Mutating a nanobody against a bacterial Pleckstrin homology domain-containing protein

Our target is a bacterial Pleckstrin homology domain-containing protein from Bacillales, possibly a single domain of it: MNWIAVQPYYKINRVVDGIEQRTEEQRRKMYLYEDRIVTKYRVFPLGQVFDLSYRTIGGEGGFLYLHTQQGVYSYTVKEDPRTFIEAFKQL

The starting nanobody, numbered sequentially rather than by an antibody scheme, is: QVQLVESGGGLVQPGGSLRLSCAASGFTNVFNYLDAVGWFRQAPGQGLEAVAAIDTNTGITYYADSVKGRFTISRDNSKNTLYLQMNSLRAEDTAVYYCAAAYEFGWGGGSGYDYWGQGTLVTVSS

In silico complex, binder last:
């Protein structure tokens, strides 16, 4: 079963070690199939996904929101999610 | 393995205050490592209701409309502890309160949360 679109998203950990602060990032992928969206930890049947939206921060990164029957899920993105959102909307 | 234990529930009069605590164990900085941490409640004969949550990636807090201005969620990562300060309590706040955490943030429904405590009872009554 082939995915239709893919969107990278990130988990950002802020690590404090004494007076030092650093950011650690984990890159993850979100996959769109005909019937579902699959993340590292979740499967969202498309019948339960009402909409996808995006809010940019500073023009480079932002937040991708999945509006679902179970609530609103937020994902930190760096790559523009508009292609992923448009693929979702054409289903 | 993440484990969550709630405490601080009890009997309080209307208008009173309580502070709930949720101790996390399993590894250091559990409440900063997971993307979502929050409080849910279930009143007798009712479904589960999201009360408050923190998106740990953004630091943004969320509250149910019924508790806005009265309840405050906070955390102390050095103690692996999540808090719910409940002020101006009403009879309708009577419920079992659950601490919960998840790998990916969500607001609204409880079925998206991965880890749950056993609950602590809050009774608001004369």
């Amino acid at each position: 079963m082939n995915w239709i679109a893919v969107q990278p998203y990130y988990k950002i950990n802020r690590v404090v070690d004494g007076i030092e602060q650093r950011t650690e990032e984990q890159r993850r992928k979100m996959y769109l199939y005909e019937d579902r969206i699959v993340t590292k930890y979740r499967v969202f049947p498309l019948g339960q996904v009402f909409d996808l939206s995006y809010r940019t921060i500073g023009g480079e990164g932002g937040f991708l929101y999945l509006h679902t029957q179970q609530g609103v899920y937020s994902y930190t993105v760096k790559e523009d999610p508009r292609t992923f959102i448009e693929a979702f909307k054409q289903l | 393995q993440v484990q969550l234990v709630e405490s601080g529930g009890g009997l309080v009069q209307p208008g009173g205050s309580l502070r709930l605590s949720c101790a996390a164990s399993g590894f250091t900085n559990v409440f900063n490592y997971l993307d979502a941490v929050g409080w849910f409640r279930q009143a007798p004969g009712q479904g589960l209701e999201a009360v408050a949550a923190i998106d740990t990636n953004t630091g943004i807090t969320y509250y149910a409309d019924s508790v806005k201005g009265r309840f405050t969620i906070s955390r102390d990562n050095s103690k692996n502890t999540l808090y719910l300060q409940m002020n101006s309590l009403r009879a309708e706040d009577t419920a079992v309160y659950y601490c919960a955490a998840a790998y990916e943030f969500g607001w609204g429904g409880g079925s998206g949360y991965d880890y749950w405590g056993q609950g602590t009872l809050v009774t608001v009554s004369s």

Every structure and every effect on binding described here comes from computation, not from an experiment.

We begin with Tyr103→Glu + Gly106→Phe + Gly109→Phe, all in the binder's CDR3, and the combination is predicted to be harmful. In the starting design, our baseline, Tyr103 rests against target Tyr41, Gly106 grazes target Val72 and Tyr73, and Gly109 shares a backbone hydrogen bond with target Gln70. The variant cannot be placed reliably, so we can only suspect lost aromatic packing or a crowded loop.

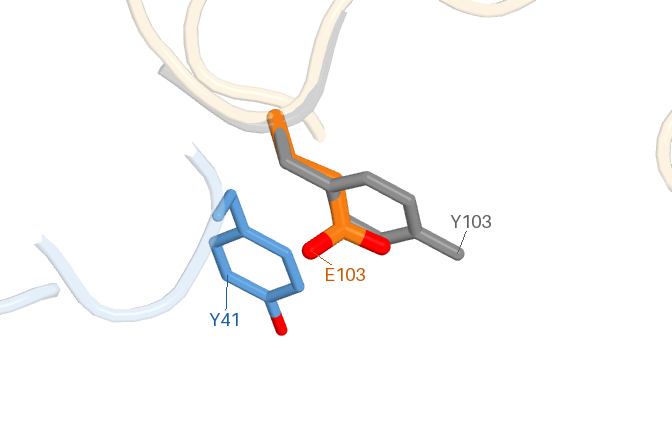
Tyr103→Glu laid onto the baseline pose near target Tyr41, with the old side chain gray, the new one orange and the target blue. Dashes in these pictures mark polar contacts in a single prediction; the text goes by what most predictions agree on, which may be fewer bonds.

Tyr33→Asp + Asp55→Asn + Thr56→Met, spanning CDR1 and CDR2, is predicted to be helpful. Binder positions 33 and 55 only brush the target before and after, while Met56 gives up threonine's hydrogen bond to target Lys11. The backbone of binder Asn32 gains a bond to target Asn13, but salt bridges to target Arg28 and Arg42 disappear, as does the Gly109 bond to target Gln70. These contacts do not readily explain the gain. All three mutations enter the baseline.

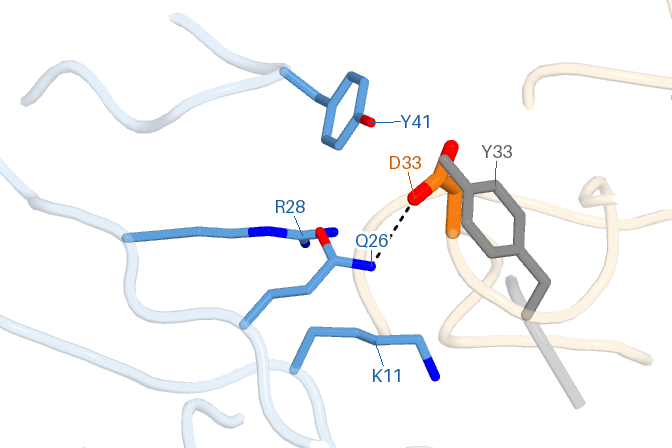
Tyr33→Asp, with the old binder laid onto the new pose, beside target Lys11, Gln26, Arg28 and Tyr41.

Next comes Asn32→Ser + Glu104→Tyr + Gly110→Gln, predicted to be very harmful. In the baseline, Asn32 lies against target Asn13 and Gly110 skims target Gln70. Glu104, in CDR3, does much more, hydrogen bonding to target Tyr9, Thr39, Tyr75 and the backbone of Tyr41. There is no trustworthy pose for the variant, but a bulky, neutral tyrosine seems unlikely to replace that carboxylate network. We keep the baseline.

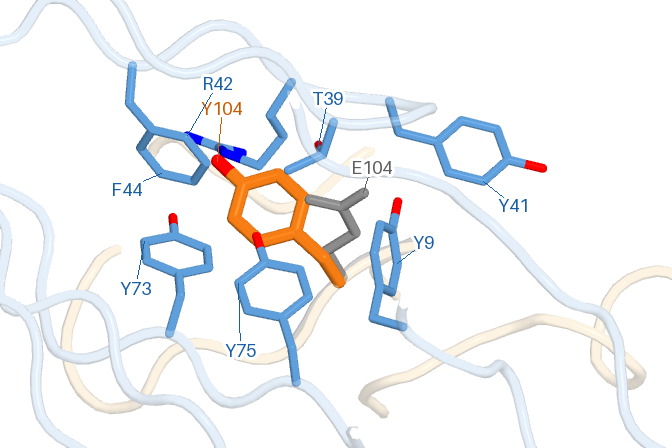
Glu104→Tyr laid onto the baseline pose among target Tyr9, Thr39, Tyr41, Arg42 and Tyr75.

For Tyr103→Gly + Glu104→Arg + Gly109→Ala, the predicted effect is again very harmful. Glycine removes the ring that meets target Tyr41, arginine reverses the charge beside target Arg42, and alanine adds a methyl near target Gln70. Charge repulsion is a reasonable suspect, though the variant has no dependable pose and we cannot separate the three mutations.

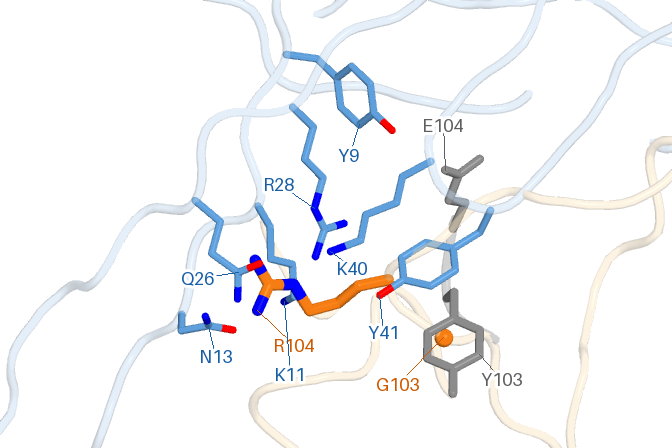
Glu104→Arg and Tyr103→Gly laid onto the baseline pose, with target Tyr9, Arg28, Lys40 and Tyr41.

Asn32→Trp + Asn57→Leu + Tyr103→Trp changes every CDR and is predicted to be strongly harmful. Binder Asn57 normally hydrogen bonds to target Lys11 and the backbone of Ile12, which a leucine side chain cannot do. The tryptophans add bulk where the baseline meets target Asn13 and Tyr41. Either could matter, and the variant's placement is too uncertain to tell.

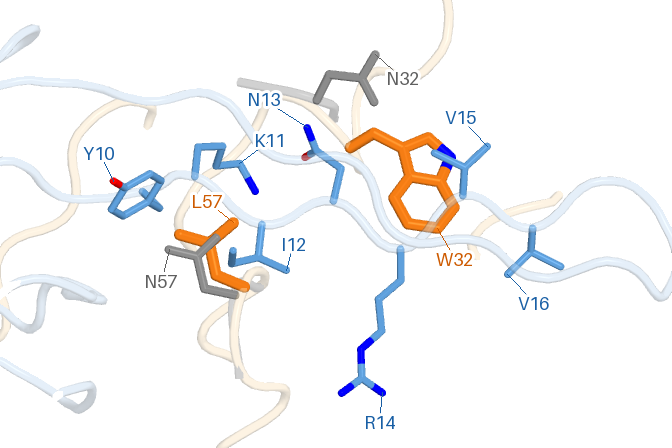
Asn57→Leu and Asn32→Trp laid onto the baseline pose along target Tyr10 through Val16.

Now take Asn32→Asp + Tyr103→Glu + Gly109→Phe, which is predicted to be very harmful. Negative charges replace the binder groups lying against target Asn13 and Tyr41, and a large ring replaces a glycine near target Gln70. No convincing pose emerges. The two CDR3 mutations also appeared in our first variant, which casts suspicion on them without isolating either.

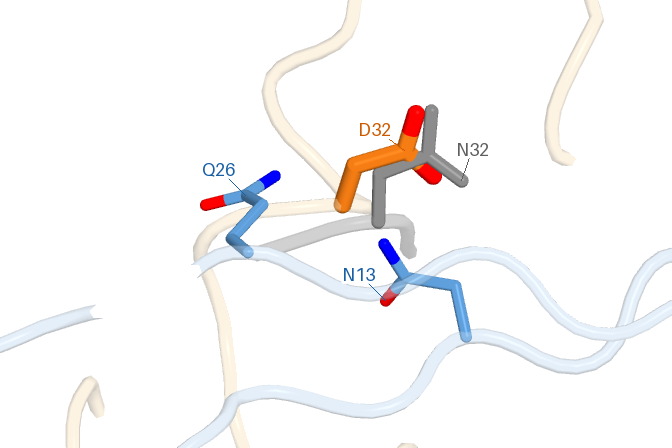
Asn32→Asp beside target Asn13 and Gln26.

On its own, Gly106→Phe is predicted to be harmful. Where glycine hardly reached the target, the ring now spreads across target Gln70, Gly71, Val72 and Tyr73, and binder Asp114 regains its salt bridge to target Arg42. However, binder Trp107 loses its backbone pairing with target Val72, and binder Glu104 loses its bond to the backbone of target Tyr41. The extra bulk probably shifts CDR3 away from bonds worth more than the new packing, so glycine stays.

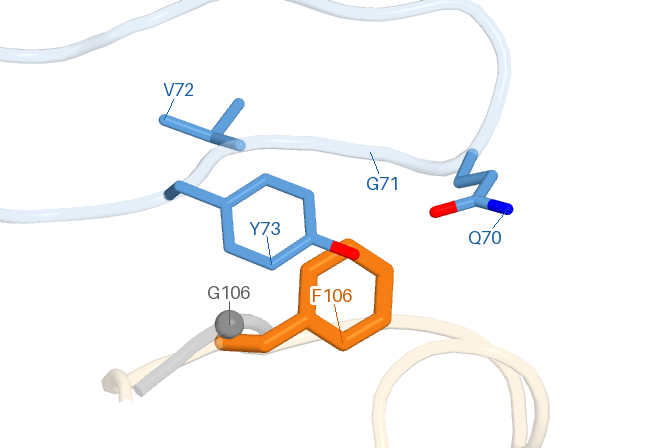
Gly106→Phe with target Gln70, Gly71, Val72 and Tyr73.

In CDR1, Asn32→Leu alone is predicted to be helpful. Both residues lie against target Asn13 and hydrogen bond to it through their own backbone, so that bond does not need the asparagine side chain. Leucine may fit more snugly or cost less to remove from water, but the unchanged contacts do not settle the reason. Leu32 joins the baseline.

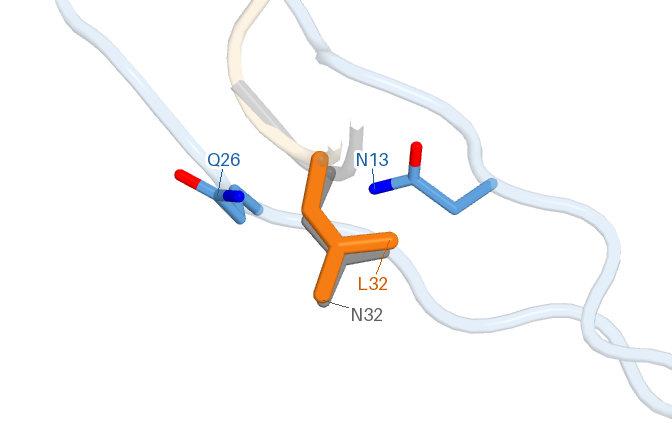
Asn32→Leu beside target Asn13 and Gln26.

Back in CDR3, Gly109→Arg + Gly110→Ala + Ser111→Asn is predicted to be severely harmful. Arg109 turns a glancing contact into a hydrogen bond to the backbone of target Gln69 and packing against Gln70. But Ala110 has no lasting contact, and Asn111 loses the bonds that serine made with the backbone of target Gln70. This stretch may need small, flexible residues to lie along the target, and we leave it as it was.

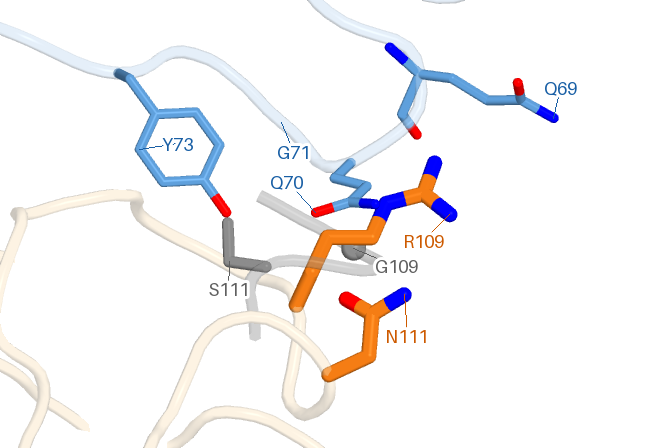
Gly109→Arg and Ser111→Asn with target Gln69, Gln70, Gly71 and Tyr73.

With Asp33→Tyr + Tyr103→Gly + Gly106→Val, the predicted result is very harmful. In the current baseline, Asp33 is well engaged, hydrogen bonding to target Gln26 and Tyr41 and forming a salt bridge with Arg28. Tyrosine offers only a bond from its backbone to target Tyr41. Gly103 largely lets go of that same residue, while Val106 adds packing against target Gly71 and Tyr73. Salt bridges from binder Asp35 and Asp114 return, yet apparently cannot make up for the losses.

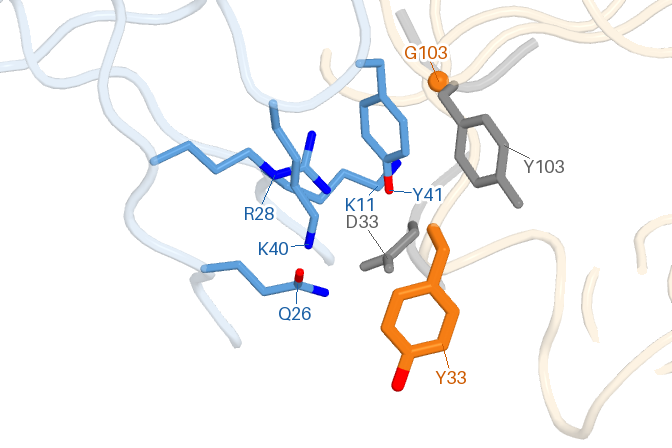
Asp33→Tyr and Tyr103→Gly with target Lys11, Gln26, Arg28, Lys40 and Tyr41.

The single CDR2 mutation Thr58→Ile is predicted to be strongly harmful. Both side chains sit against target Phe63, and the only other contact change is a gained salt bridge between binder Asp114 and target Arg42. The contacts do not explain this result. Perhaps the threonine hydroxyl supports the loop's shape; in any case, Thr58 stays.

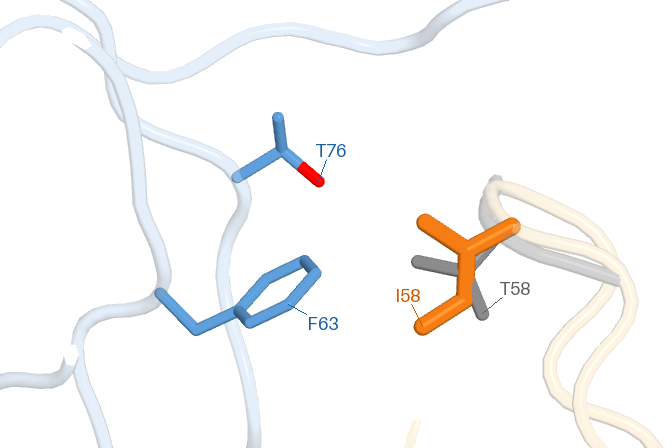
Thr58→Ile beside target Phe63 and Thr76.

Asn57→Ile + Tyr103→Phe + Ser111→Thr is also predicted to be very harmful. Ile57 loses asparagine's hydrogen bonds to target Lys11 and the backbones of Tyr10 and Ile12, and Thr111 comes away from target Gln70. Phe103 still meets target Tyr41, but binder Thr58 leaves target Phe63, and binder Phe105 loses its backbone pairing with target Ser74. The lost hydrogen bonds look like a likelier cause than the missing tyrosine hydroxyl.

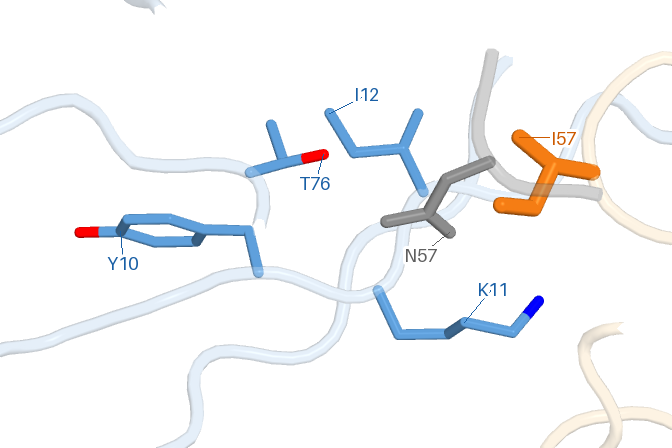
Asn57→Ile with target Tyr10, Lys11, Ile12 and Thr76.

Consider Asp35→Trp + Glu104→Asp + Ser111→Phe, predicted to be severely harmful. In CDR1, Trp35 trades a salt bridge with target Lys11 for packing against Tyr9, Lys11 and Tyr75, and binder Asn57 loses its bond to that lysine. The shorter Asp104 still bonds to target Thr39 and Tyr75, but no longer to Tyr9 or the Tyr41 backbone. Phe111 merely brushes target Gln70. Reach may matter as well as charge at position 104, although all three mutations sacrifice polar contacts.

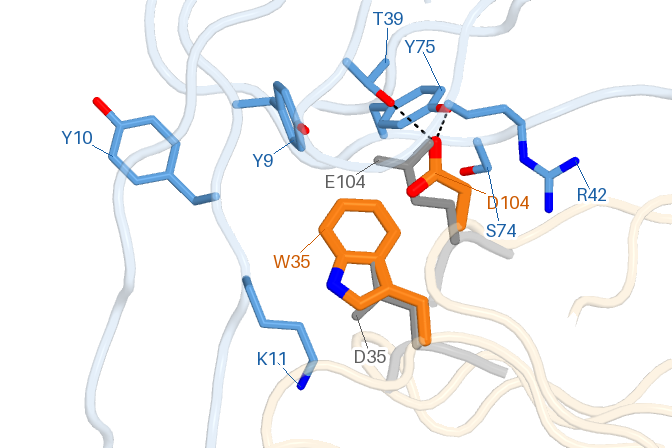
Glu104→Asp and Asp35→Trp with target Tyr9, Lys11, Thr39, Arg42 and Tyr75.

Then we have Leu32→Asn + Leu34→Phe + Tyr103→Met, predicted to be helpful. Locally, little changes. Binder positions 32 and 34 keep their backbone bonds to target Asn13 and Lys11, though Asn32 packs less, and methionine takes over against target Tyr41. Farther away, binder Met56 and framework Arg75 gain bonds to the backbone of target Arg14, while binder Asn57 shifts its packing from target Lys11 to Ile12 and releases Tyr10. The binder may sit better along this strand, but no single mutation can claim the credit. All three are carried forward.

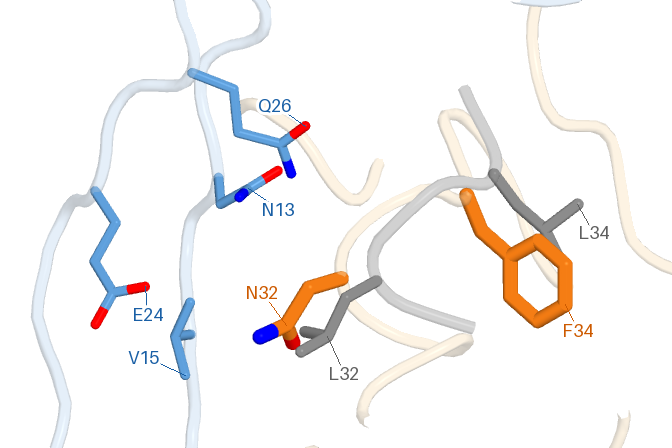
Leu32→Asn and Leu34→Phe with target Asn13, Val15, Glu24 and Gln26.

Against this new baseline, Gly59→His + Trp107→Tyr + Gly108→Met is predicted to be very harmful. His59, in CDR2, leans on target Arg14, which glycine only grazed. Tyr107 preserves the backbone pairing with target Val72, and Met108 loses a faint contact with target Gly71. Binder Glu104 gains a salt bridge to target Arg28, but the new bonds to the Arg14 backbone vanish. Bulk in place of glycine plausibly disturbs that seating.

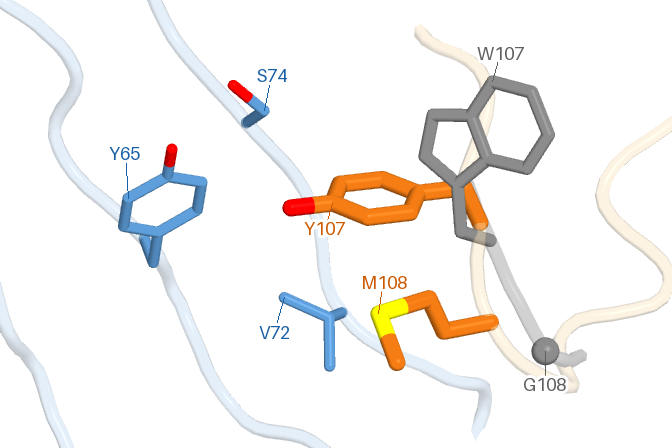
Trp107→Tyr and Gly108→Met with target Tyr65, Val72 and Ser74.

The prediction for Asp33→Pro + Phe34→Gly + Asn57→Val is strongly harmful too. Baseline Asp33 now pairs with both Arg28 and Lys40 of the target, while Asn57 and the backbone of Phe34 bond to target Lys11. Proline and valine remove those polar side chains, and proline beside glycine could reshape CDR1. This remains inference, since the variant finds no reliable position on the target.

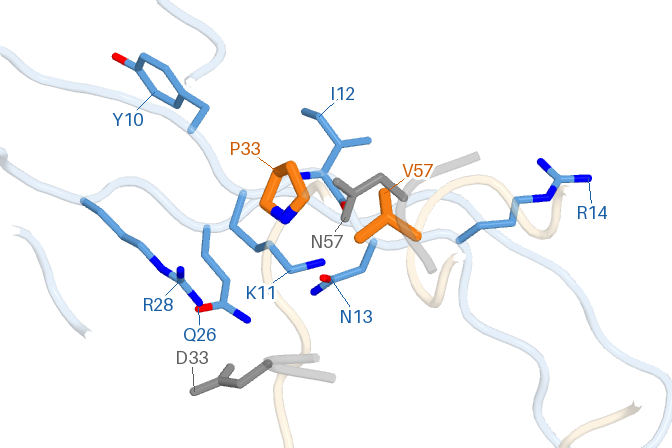
Asp33→Pro and Asn57→Val laid onto the baseline pose, with target Lys11, Ile12, Gln26 and Arg28.

We turn to Asn32→Ser + Gly59→Ser + Glu104→Arg, which is predicted to be severely harmful. In the baseline, Asn32 bonds to target Asn13 through its own backbone and Gly59 only skims target Arg14, so the serines look like modest changes. Arginine, however, removes the carboxylate that bonds to target Tyr9, Thr39, Tyr75 and the Tyr41 backbone, and would put a positive charge beside target Arg42. As with the earlier variant carrying Arg104, no credible pose is found. That points to the charge reversal without isolating it, and the baseline stands.

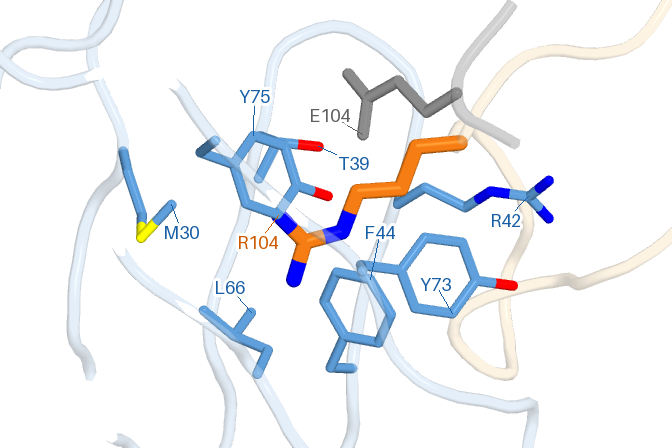
Glu104→Arg laid onto the baseline pose among target Thr39, Arg42, Tyr73 and Tyr75.

Asn32→His, by itself, is predicted to be harmful. Histidine keeps the backbone bond to target Asn13 and adds a hydrogen bond to target Glu24. Meanwhile, binder Met56 loses its pairing with target Arg14, and binder Asn57 and Arg75 lose their packing against target Ile12 and Val16. A local gain seems to cost the broader fit along the strand, so Asn32 remains.

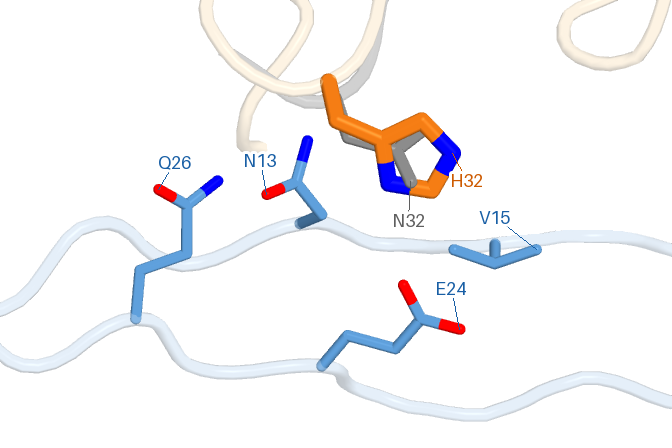
Asn32→His with target Asn13, Val15, Glu24 and Gln26.

The best design therefore carries Tyr33→Asp + Leu34→Phe + Asp55→Asn + Thr56→Met + Tyr103→Met. Its interface is modelled with confidence and is predicted to be far better than the starting one. Its sequence is: QVQLVESGGGLVQPGGSLRLSCAASGFTNVFNDFDAVGWFRQAPGQGLEAVAAINMNTGITYYADSVKGRFTISRDNSKNTLYLQMNSLRAEDTAVYYCAAAMEFGWGGGSGYDYWGQGTLVTVSS

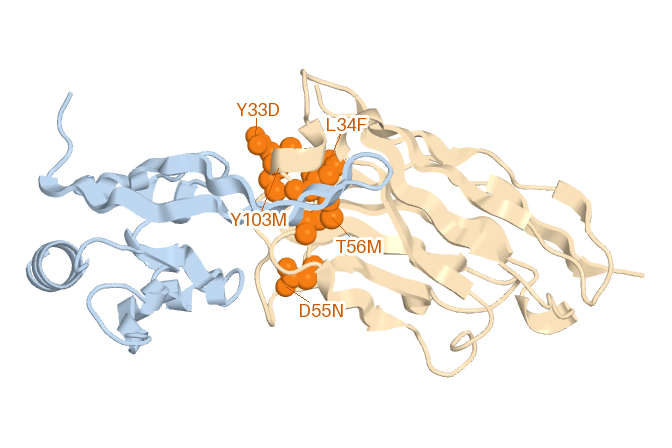
The final complex, with the target pale blue, the binder pale orange and side chains that differ from the start as orange spheres.

So what does this target want from a binder? The predictions favor well-placed acidic and polar side chains. Binder Glu104 bonds to target Tyr9, Thr39, Tyr41 and Tyr75, Asp33 pairs with target Arg28 and Lys40, and Asp35 and Asn57 hold target Lys11. Every variant that removes one of these fares much worse, although always alongside other mutations. At binder position 103, they favor a side chain that can cover target Tyr41, such as methionine or tyrosine. Threonine is preferred to isoleucine at 58, and leucine or asparagine suits 32, where histidine is a setback.

They also favor a close backbone fit. Binder positions 32, 34 and 56, with framework residues 75 to 78, follow the target from Lys11 to Gly18, while binder Trp107 pairs with target Val72. That argues for keeping binder Gly106 and, less certainly, small residues from 108 to 111. Avoid adding bulk there, and avoid trading hydrogen-bonding side chains for hydrophobic ones at 35 and 57. And judge any new contact by what it displaces, because extra packing, or the salt bridge from binder Asp114 to target Arg42, repeatedly turns up in variants predicted to bind less well.